# Designing a minibinder against a bacterial dihydrofolate reductase

Target, dihydrofolate reductase from a Patescibacteria group bacterium: MLSFLKKFLPKKQSKIIIIAAIQNDRGIGYQDNLIHHIKKDMQHFVNQTTGHTVVMGRKNWETIPEKFRPFKNRQSIIITRNKNYTAAGALVTHSLEEAIIKASSEKIYIIGGGEIYKQVLAYADTLDLTIINANKPADTFFPEFENKFKVVQSSEEMYDEESHTSYIFTVWEKKK

Starting binder, a minibinder of 78 residues: EPKPSLFTLFILLLDWENYKPSDLEDIFASVDPDDIEFLENAIKGIKSMIKDSDNPKEKKQYELALKLAKKALEKAKQ

Co-folded model of the target and the binder:
């Protein structure tokens, strides 16, 4: 009868947030690169993730030059199937559940890539999505989400002068 | 060693208070001489950051990054 004892223990509440920038077709990447580099979106990423745990796949981790791993002021956690993988500066985990347990912050930002987004979507509380009005070629996509999540915040439409591209910041919460 | 992504470069620049000039030098010193496209896109993005900045210390960091990126591009085209 251990279940009734759990009522009396403090319960740490984690908030699992997926952060991503997606274009109209949910495209996120092409030929192993991100499709879009919008300054205000990258600033949004810095603003949202600083001070919190970030969770990523091995491929994303490896795009950070070794001298600059991890991104400062964020706890970095890697999810990988490779049980022998090691990463100085990050915690290596083999499931989302393990990553949540080892996270040091209440907010846990899932930062990609595409395979990690697919694995995590069912467990996410919130989607922090930048919707980019663009239709560039893509071979990596954010998973289908609109059946499971509802938008609760939208910014005004903004315009990126460098890419000639409009975008909005949106927050989505899981439907009950 | 994997090459840095544009995303990584721009995140490092946007978080400039946490990085030293020598960190910027290290990034650009290690760029593959054949990766002209990366350097051209980096220069374009850094110029945009300089244009939008109204913080003198921030702008000075971005101007250093631009100088280093241009030097690396010049070397890459040799």
């Amino acid at each position: 009868m251990l279940s009734f004892l759990k009522k009396f223990l403090p319960k740490k509440q984690s908030k699992i947030i997926i952060i991503a920038a997606i274009q109209n077709d949910r495209g996120i990447g092409y030929q192993d690169n991100l499709i879009h580099h919008i300054k205000k979106d990258m600033q949004h990423f810095v603003n949202q993730t600083t001070g919190h745990t970030v969770v990523m796949g091995r491929k994303n981790w490896e795009t950070i030059p070794e001298k600059f791993r991890p991104f400062k002021n964020r706890q970095s956690i890697i999810i990988t199937r490779n049980k022998n993988y090691t990463a100085a500066g990050a915690l290596v985990t083999h499931s989302l559940e393990e990553a949540i347990i080892k996270a040091s912050s209440e907010k846990i930002y899932i930062i990609g890539g595409g395979e990690i987004y697919k694995q995590v979507l069912a467990y996410a509380d919130t989607l922090d999505l930048t919707i980019i009005n663009a239709n560039k070629p893509a071979d990596t996509f954010f998973p289908e989400f609109e059946n499971k999540f509802k938008v609760v915040q939208s910014s005004e439409e903004m315009y990126d002068e460098e890419s000639h591209t409009s975008y909005i910041f949106t927050v989505w919460e899981k439907k009950k | 060693e994997p090459k840095p992504s544009l995303f990584t470069l721009f995140i490092l620049l946007l978080d400039w208070e946490n990085y030293k000039p020598s960190d910027l030098e290290d990034i650009f010193a290690s760029v593959d001489p054949d990766d002209i496209e990366f350097l051209e896109n980096a220069i374009k993005g850094i110029k945009s950051m300089i244009k939008d900045s109204d913080n003198p210390k921030e702008k000075k960091q971005y101007e250093l990054a631009l100088k280093l990126a241009k030097k690396a591009l010049e070397k890459a085209k040799q």

Dihydrofolate reductase makes tetrahydrofolate, a cofactor cells need to build DNA. The surface used here has a greasy centre, formed by the target's Leu34, Met42, Phe45, Val46, Ile64, Pro65, Phe68 and Phe71. Around it lie positive residues (Lys39, Lys67, Lys72, Arg74) and negative ones (Glu62, Asp160, Glu162). Thr63 adds a polar spot beside Ile64.

The binder meets this surface mainly with helix 1, while helices 2 and 3 reach the charged rim. All mutations below are in the binder, and each variant is compared with the parent sequence, the best design so far. Every structure and every verdict on binding here is computed, not measured in a laboratory.

## Leu14→Glu/Asp23→Ser/Asp26→Pro

What happens when helix 1 gains an acid at position 14 and helix 2 loses two, at 23 and 26?

Prediction: computed binding goes down, so the parent sequence stays as it was. Glu14 keeps Leu14's contacts with the target's Met42 and Gln43 and adds a salt bridge to Lys39. But the binder's Asp52 loses its own salt bridge to that lysine and ends up near the target's Asp160, a like charge. On helix 2, Ser23 has little contact with Phe68, and Pro26 little with Lys67, which Asp26 held by a salt bridge. A likely factor is that uncharged proline cannot replace that charge pair, though the three mutations aren't separated.

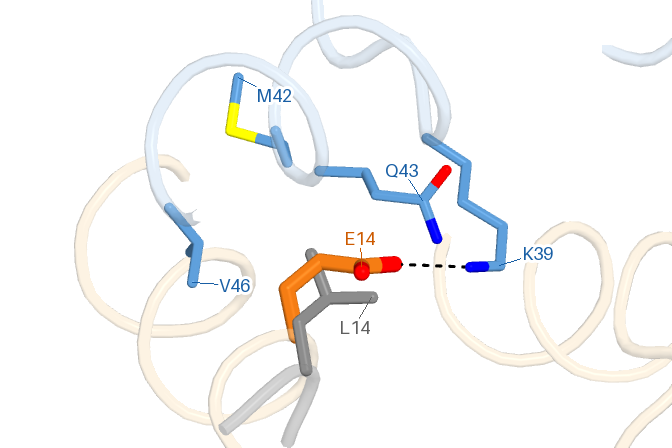
Leu14→Glu, with the old side chain in gray, the new one in orange, and the target's Lys39, Met42, Gln43 and Val46 in blue. In every panel, a dashed line is a polar contact in that particular model; the text goes by what most predictions agree on, which may be fewer bonds.

## Ser48→Glu

Position 48 is on helix 3, near both a lysine and a glutamate of the target. Does a negative side chain suit it?

Prediction: computed binding goes down, and this mutation is alone, so the effect is its own. Ser48 rests against the target's Glu162; Glu48 turns up against Lys39 instead. That contact looks favorable on paper, so the drop probably reflects the cost of placing another negative charge near Glu162 and Asp160. The parent sequence keeps Ser48.

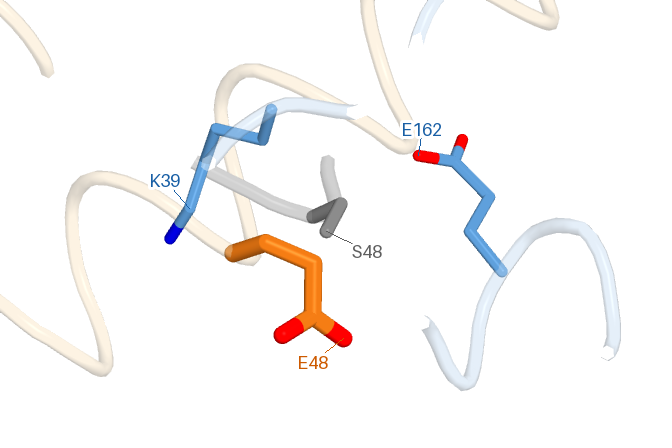
Ser48→Glu, beside the target's Lys39 and Glu162.

## Phe10→Gly/Asn18→Gln/Ile27→Trp

Can the interface absorb a lost aromatic ring on helix 1, a longer amide at that helix's end, and a larger ring on helix 2?

Prediction: computed binding falls a long way, and the parent sequence is kept. In the parent, Phe10 covers the target's His37 and Met42, Asn18 touches Lys72 and bonds to it through its backbone, and Ile27 sits on Phe68. The variant's placement is too uncertain for its new contacts to be read. Glycine has no side chain to cover His37 and Met42, which may contribute, but the mutations can't be told apart.

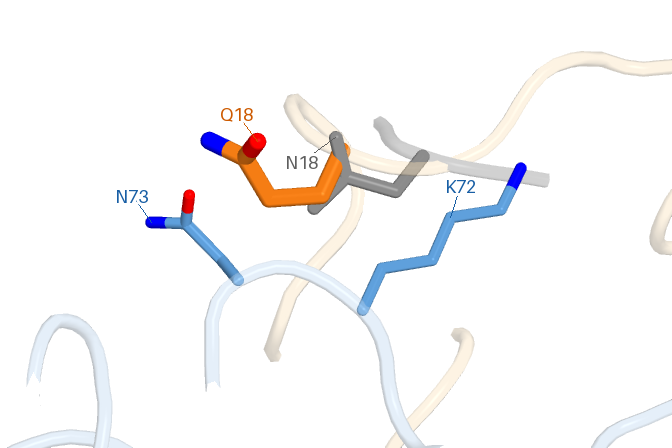
Asn18→Gln, near the target's Lys72 and Asn73.

## Glu1→Ser/Asn18→Asp/Met49→Phe

What if the first residue loses its charge, position 18 gains one, and helix 3 takes an aromatic ring at 49?

Prediction: computed binding goes up, and all three mutations carry forward into the parent sequence. Glu1 lay close to the target's Glu66, so removing that like charge is a plausible help; Ser1 has no lasting contact of its own. Asp18 only grazes Lys72 and gives up the backbone hydrogen bond, while Phe49 covers Lys39 as Met49 did. Elsewhere, the binder's Ser5 and Thr8 gain contacts with Thr63. No single mutation can take the credit.

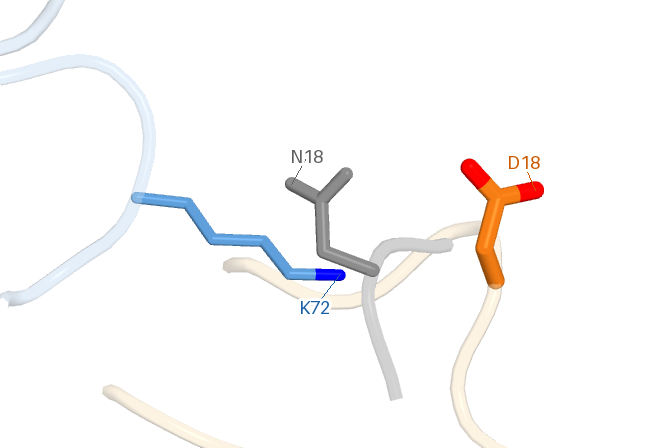
Asn18→Asp, near the target's Lys72, with the old binder laid onto the new pose.

## Thr8→Ala

Thr8 is on helix 1, where the target's polar Thr63 meets greasy Ile64. Is its hydroxyl group worth keeping?

Prediction: computed binding goes up, and Ala8 joins the parent sequence. Thr8 had a hydrogen bond to the target's Thr63 and touched Ile64. Ala8 gives up the bond but keeps Ile64 and adds Phe71. Meanwhile the binder's Ser5 takes over at Thr63, with one hydrogen bond between backbones and another besides. A small, nonpolar side chain probably suits the greasy neighbors better, and here the mutation stands alone.

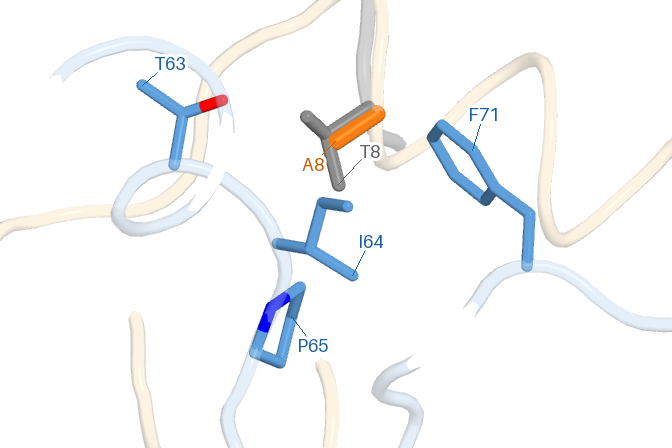
Thr8→Ala, near the target's Thr63, Ile64, Pro65 and Phe71.

## Phe7→Leu/Asp23→Ile/Ile27→Lys

How does the design respond to a smaller greasy residue on helix 1, with an acid made greasy and a greasy residue made basic on helix 2?

Prediction: computed binding drops sharply, and the parent sequence is unchanged. The whole binder shifts. Leu7 keeps the target's Met42 and Phe45 and meets Phe71, but loses Leu34. Ile23 no longer holds Phe68. Lys27 still touches Phe68, and its side chain bonds to the backbone of Lys67, yet two positive charges now sit close together, a possible penalty. Ser5 also loses its backbone bond to Thr63. The blame can't be divided.

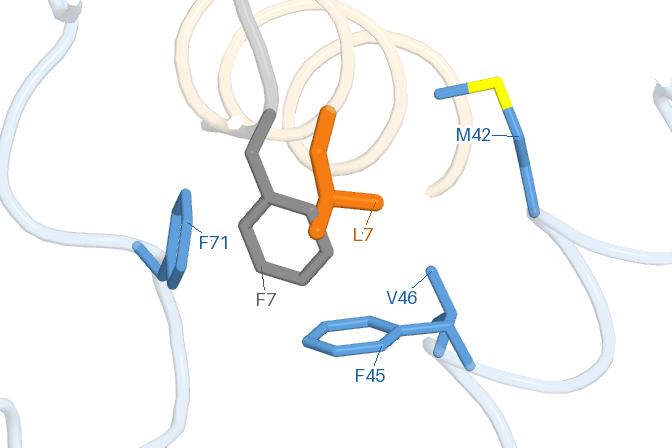
Phe7→Leu, near the target's Met42, Phe45, Val46 and Phe71, with the old binder laid onto the new pose.

## Ile11→Leu/Asp15→Ala/Phe49→Tyr

Two of these mutations are gentle changes of shape or polarity, and the third, on helix 1, removes a charge. Do they add up to much?

Prediction: computed binding falls far, and the parent sequence holds. Ala15 cannot form the salt bridge that Asp15 makes with the target's Arg74, a likely part of the loss. Leu11 keeps Met42, Phe45 and Phe71 but not Val46, and Tyr49 keeps Lys39 but not Met42. Nearby, the binder's Phe10 also loses Met42. How much each mutation costs is unknown.

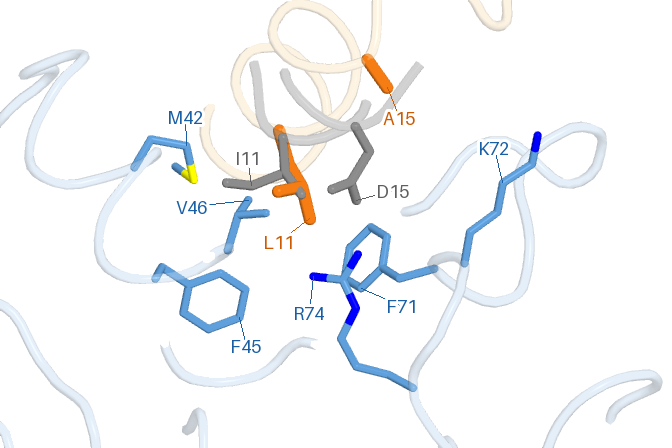
Ile11→Leu and Asp15→Ala, among the target's Met42, Phe45, Val46, Phe71, Lys72 and Arg74.

## Pro4→Met/Ser48→Gln/Lys51→Arg

Position 48 comes up again, now with a neutral amide. What does it do alongside a flexible Met4 in the leading loop and an Arg51 on helix 3?

Prediction: computed binding goes up, and all three mutations enter the parent sequence. Gln48 touches the target's Lys39 and Glu162 and hydrogen-bonds to Asp160. Arg51 forms a salt bridge with Glu162, where Lys51 had no lasting contact. Met4 rests on Pro65, just as Pro4 did. The new polar and positive groups probably suit this acidic edge, but the variant doesn't show which mutation matters most.

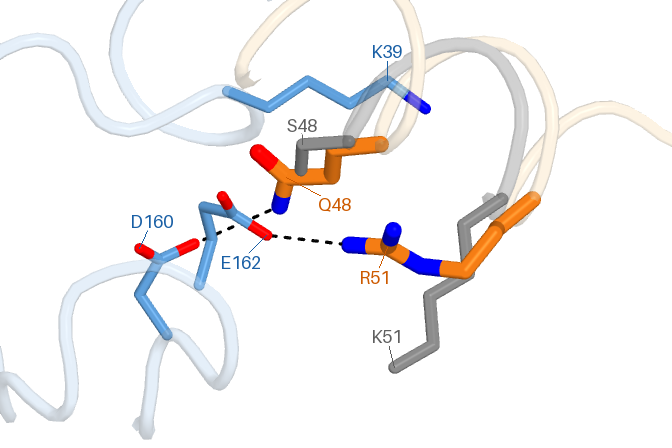
Ser48→Gln and Lys51→Arg, near the target's Lys39, Asp160 and Glu162.

## Asp18→Glu/Lys44→Tyr/Asp52→Asn

Is a longer acid as good at 18, and can helix 3 trade a base for a ring at 44 and an acid for its amide at 52?

Prediction: computed binding goes down, and the parent sequence stays. Glu18 keeps the contact with the target's Lys72 and the hydrogen bond to Asn73. Tyr44 even gains a side-chain bond to the backbone of Glu162. Asn52, being neutral, loses Asp52's salt bridge to Lys39 and has only a backbone hydrogen bond there. That lost charge pair is the likeliest reason, though not an isolated one.

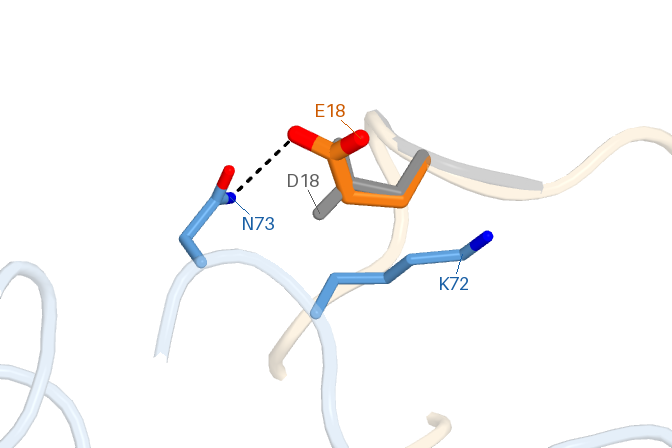
Asp18→Glu, near the target's Lys72 and Asn73.

## Ser5→Asn/Ile27→Met/Asp52→Tyr

What follows from a larger polar residue in the leading loop, a more flexible greasy one on helix 2, and a ring in place of Asp52?

Prediction: computed binding goes down, and none of the three is kept. Asn5 still touches the target's Thr63 but loses both of Ser5's hydrogen bonds. Met27 stays on Phe68. Tyr52 has only slight contact with Lys39 and Glu161, and, with no negative charge, it cannot restore the salt bridge, which may explain part of the drop. A new salt bridge from the binder's Asp23 to Lys67 does not make up the difference.

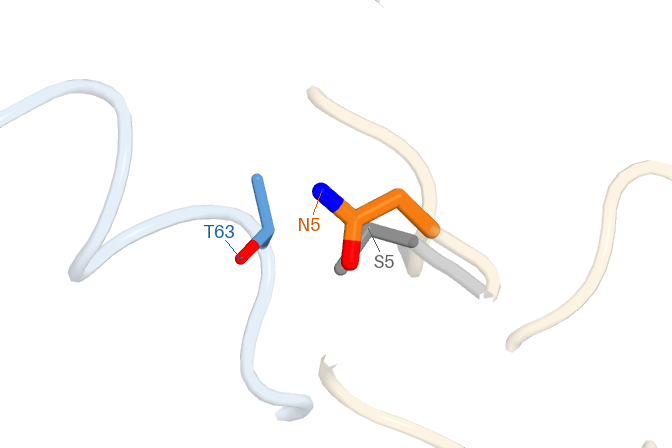
Ser5→Asn, beside the target's Thr63.

## Ser30→Glu

Ser30 is on helix 2, against the target's Pro65. Does a longer, charged side chain change anything?

Prediction: computed binding is essentially unchanged, and the parent sequence keeps Ser30. Both residues rest on Pro65, and no other contact changes. Proline offers no charge for Glu30 to pair with, which would fit the flat result.

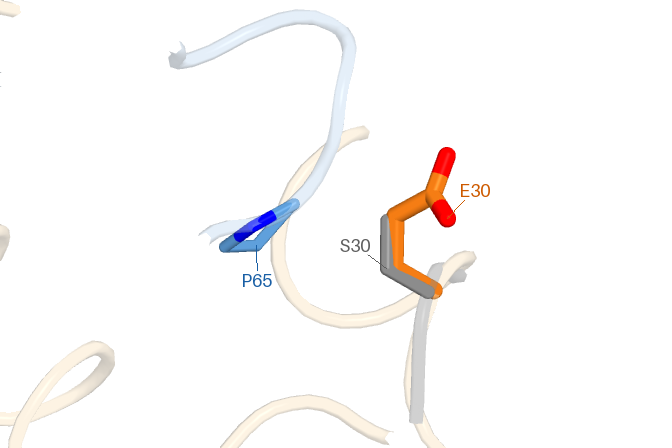
Ser30→Glu, against the target's Pro65.

## Ile11→Val/Asp15→Trp/Phe49→Glu

Here helix 1 gets a slightly smaller residue at 11 and a large ring at 15, while helix 3 swaps a ring for an acid at 49. Does the binder still settle?

Prediction: computed binding falls a long way, and the parent sequence remains. The model finds no dependable placement, so only the parent's contacts can be discussed: Ile11 in the pocket of the target's Met42, Phe45, Val46 and Phe71, Asp15 paired with Arg74, and Phe49 on Lys39. Tryptophan has no negative charge for Arg74, a plausible part of a loss that all three mutations share.

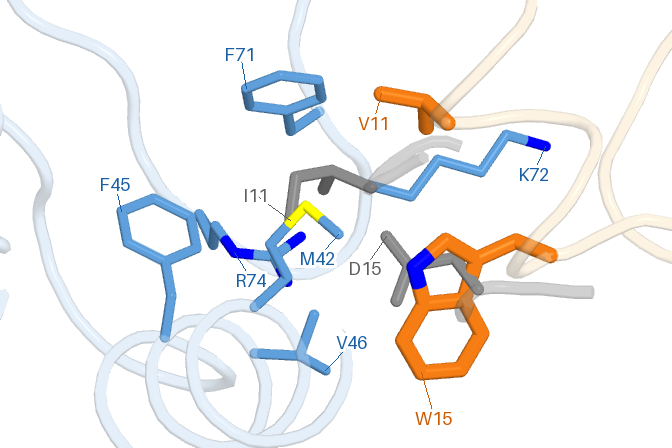
Ile11→Val and Asp15→Trp, near the target's Met42, Phe45, Val46, Phe71, Lys72 and Arg74, with the variant laid onto the earlier design's pose.

## Leu12→Phe/Tyr19→His/Ile27→Gln

Three residues around the target's Phe68 change at once. Does it matter which kind of side chain covers that ring?

Prediction: computed binding drops heavily, and the parent sequence is retained. Phe12 keeps Phe68 but loses Pro65 and Phe71. His19 keeps Lys72 but loses Phe68. Gln27 touches both Phe68 and Lys67, though a polar amide is probably a poorer match for an aromatic ring than isoleucine. Farther off, Ser5 loses one hydrogen bond to Thr63. The mutations' shares remain mixed.

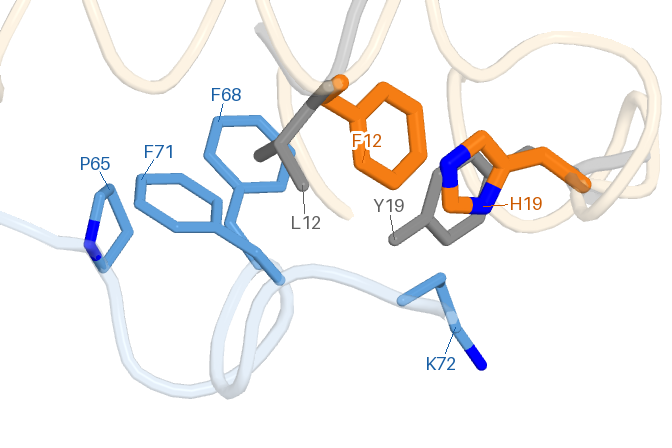
Leu12→Phe and Tyr19→His, around the target's Pro65, Phe68, Phe71 and Lys72.

## Phe7→Val/Phe10→Tyr/Ile11→Arg

What becomes of the greasy face of helix 1 when one residue shrinks, one gains a hydroxyl group, and one becomes charged?

Prediction: computed binding falls steeply, and the parent sequence stands. Again the binder's position can't be trusted. In the parent, Phe7 covers the target's Leu34, Met42 and Phe45, Phe10 covers His37 and Met42, and Ile11 fills the space between Met42, Phe45, Val46 and Phe71. A positive charge at 11 would sit among nonpolar side chains, a likely but unisolated problem.

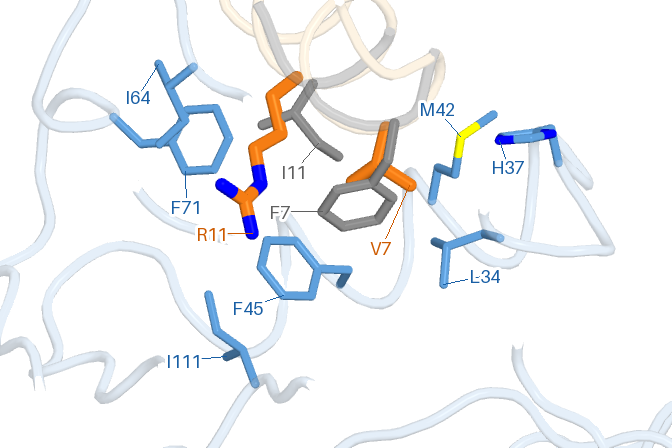
Phe7→Val and Ile11→Arg, near the target's Leu34, Met42, Phe45 and Phe71, with the variant laid onto the earlier design's pose.

## Lys3→Gln/Leu6→Phe/Ile27→Val

These look like mild substitutions: a charge removed in the loop, a ring added at the start of helix 1, and a slightly shorter residue on helix 2. Are they mild in effect?

Prediction: computed binding goes down by a large margin, and the parent sequence is kept. The mutated positions keep their contacts: Gln3 lightly on the target's Glu62 and Thr63, Phe6 on His37, Val27 on Phe68. The losses are elsewhere, as Ala8 leaves Phe71, Phe10 leaves His37, and Asp52 loses its salt bridge to Lys39. The bulkier Phe6 may disturb the fit, but the contacts don't settle the cause.

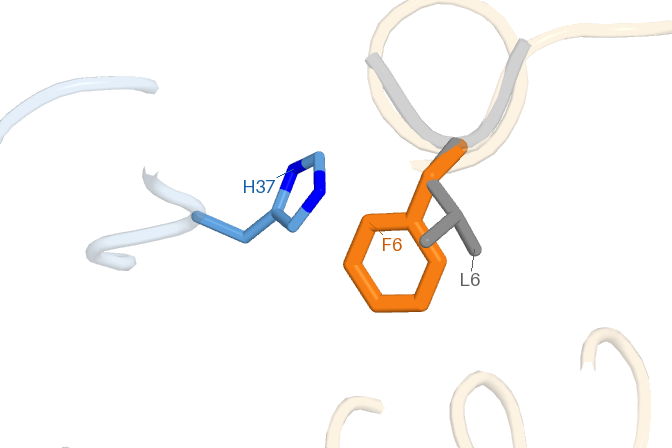
Leu6→Phe, beside the target's His37.

## Phe7→Leu/Asp18→Glu/Gln48→Leu

Leu7 and Glu18 return in new company, with a greasy residue at 48. Do they fare differently together?

Prediction: computed binding drops a long way, and the parent sequence does not change. Leu7 keeps the target's Leu34 and Met42 but loses Phe45, and the binder's Ile11 loses Met42. Glu18 again matches Asp18's contacts. Leu48 still touches Glu162 but leaves Lys39, and its nonpolar side chain cannot hydrogen-bond to Asp160, a probable contributor. The variant can't say how much.

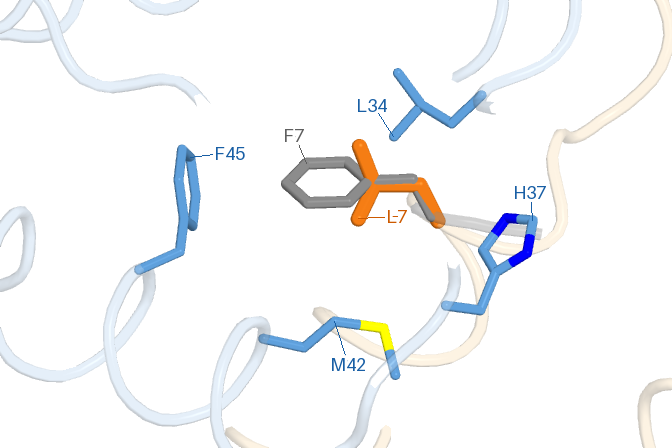
Phe7→Leu, near the target's Leu34, His37, Met42 and Phe45.

## Met4→Pro/Ala8→Val/Gln48→Gly

Position 4 goes back to the starting proline, Ala8 grows a little, and Gln48 loses its side chain. What does that do?

Prediction: computed binding falls far, and the parent sequence survives intact. Pro4 still rests on the target's Pro65. Val8 touches Thr63 and Ile64 but no longer Phe71, and Ser5 loses all its contacts with Thr63. Gly48 has only a trace of contact with Glu162; with no side chain, it cannot replace Gln48's bond to Asp160, a likely share of the loss. A new salt bridge between the binder's Asp23 and Lys67 doesn't offset the rest.

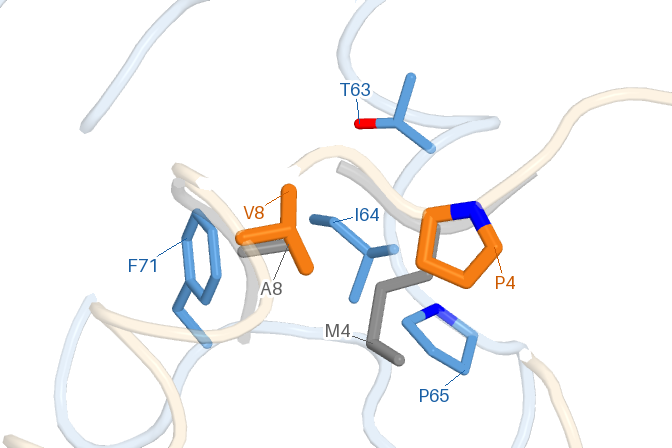
Met4→Pro and Ala8→Val, near the target's Thr63, Ile64, Pro65 and Phe71.

## The best design

The best design is the parent sequence left after Pro4→Met/Ser48→Gln/Lys51→Arg. It also carries Glu1→Ser, Thr8→Ala, Asn18→Asp and Met49→Phe, and its computed binding is far above the starting binder's.

Final binder: SPKMSLFALFILLLDWEDYKPSDLEDIFASVDPDDIEFLENAIKGIKQFIRDSDNPKEKKQYELALKLAKKALEKAKQ

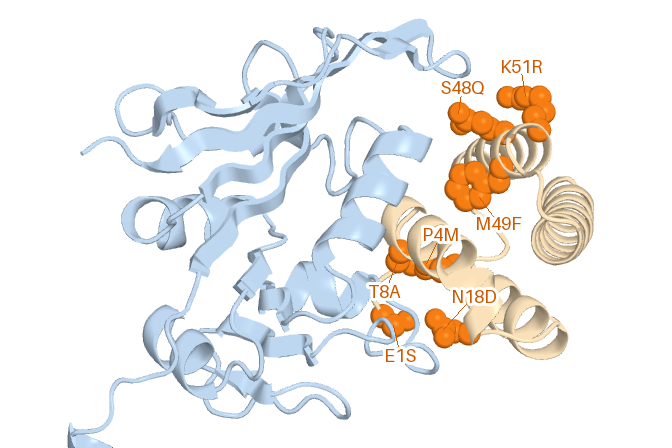
The whole final complex, with the target in pale blue, the binder in pale orange, and the side chains that differ from the start as orange spheres.

## What this target wants from a binder

The predictions favor a greasy face on helix 1. Phe7, Phe10, Ile11 and Leu12 cover the target's central patch, and every variant that changes one of them loses heavily, though always with other mutations present. Keeping large nonpolar side chains there, without charge, is the safer choice. Ile27, against Phe68, follows the same pattern with the same doubt.

Position 8 favors something small and nonpolar: alanine beats threonine on its own, while valine appears only in a losing group. Ser5 is best left to bond with Thr63.

The target's positive rim calls for acids. Asp15 pairs with Arg74, Asp26 with Lys67 and Asp52 with Lys39, and variants that replace them lose computed binding, again in combination. Asp18 suits Lys72 and Asn73; glutamate makes the same contacts, but its own effect is unclear.

Near Asp160 and Glu162, the advice reverses. Glutamate at 48 is unfavorable by itself, whereas glutamine there and arginine at 51 belong to a group that gains. Phe49 also arrived in a winning group, and neither tyrosine nor glutamate has improved on it in mixed variants. Position 30 seems tolerant, since serine and glutamate come out alike. Above all, the predictions favor matching each charge to its neighbors and leaving the greasy centre well filled.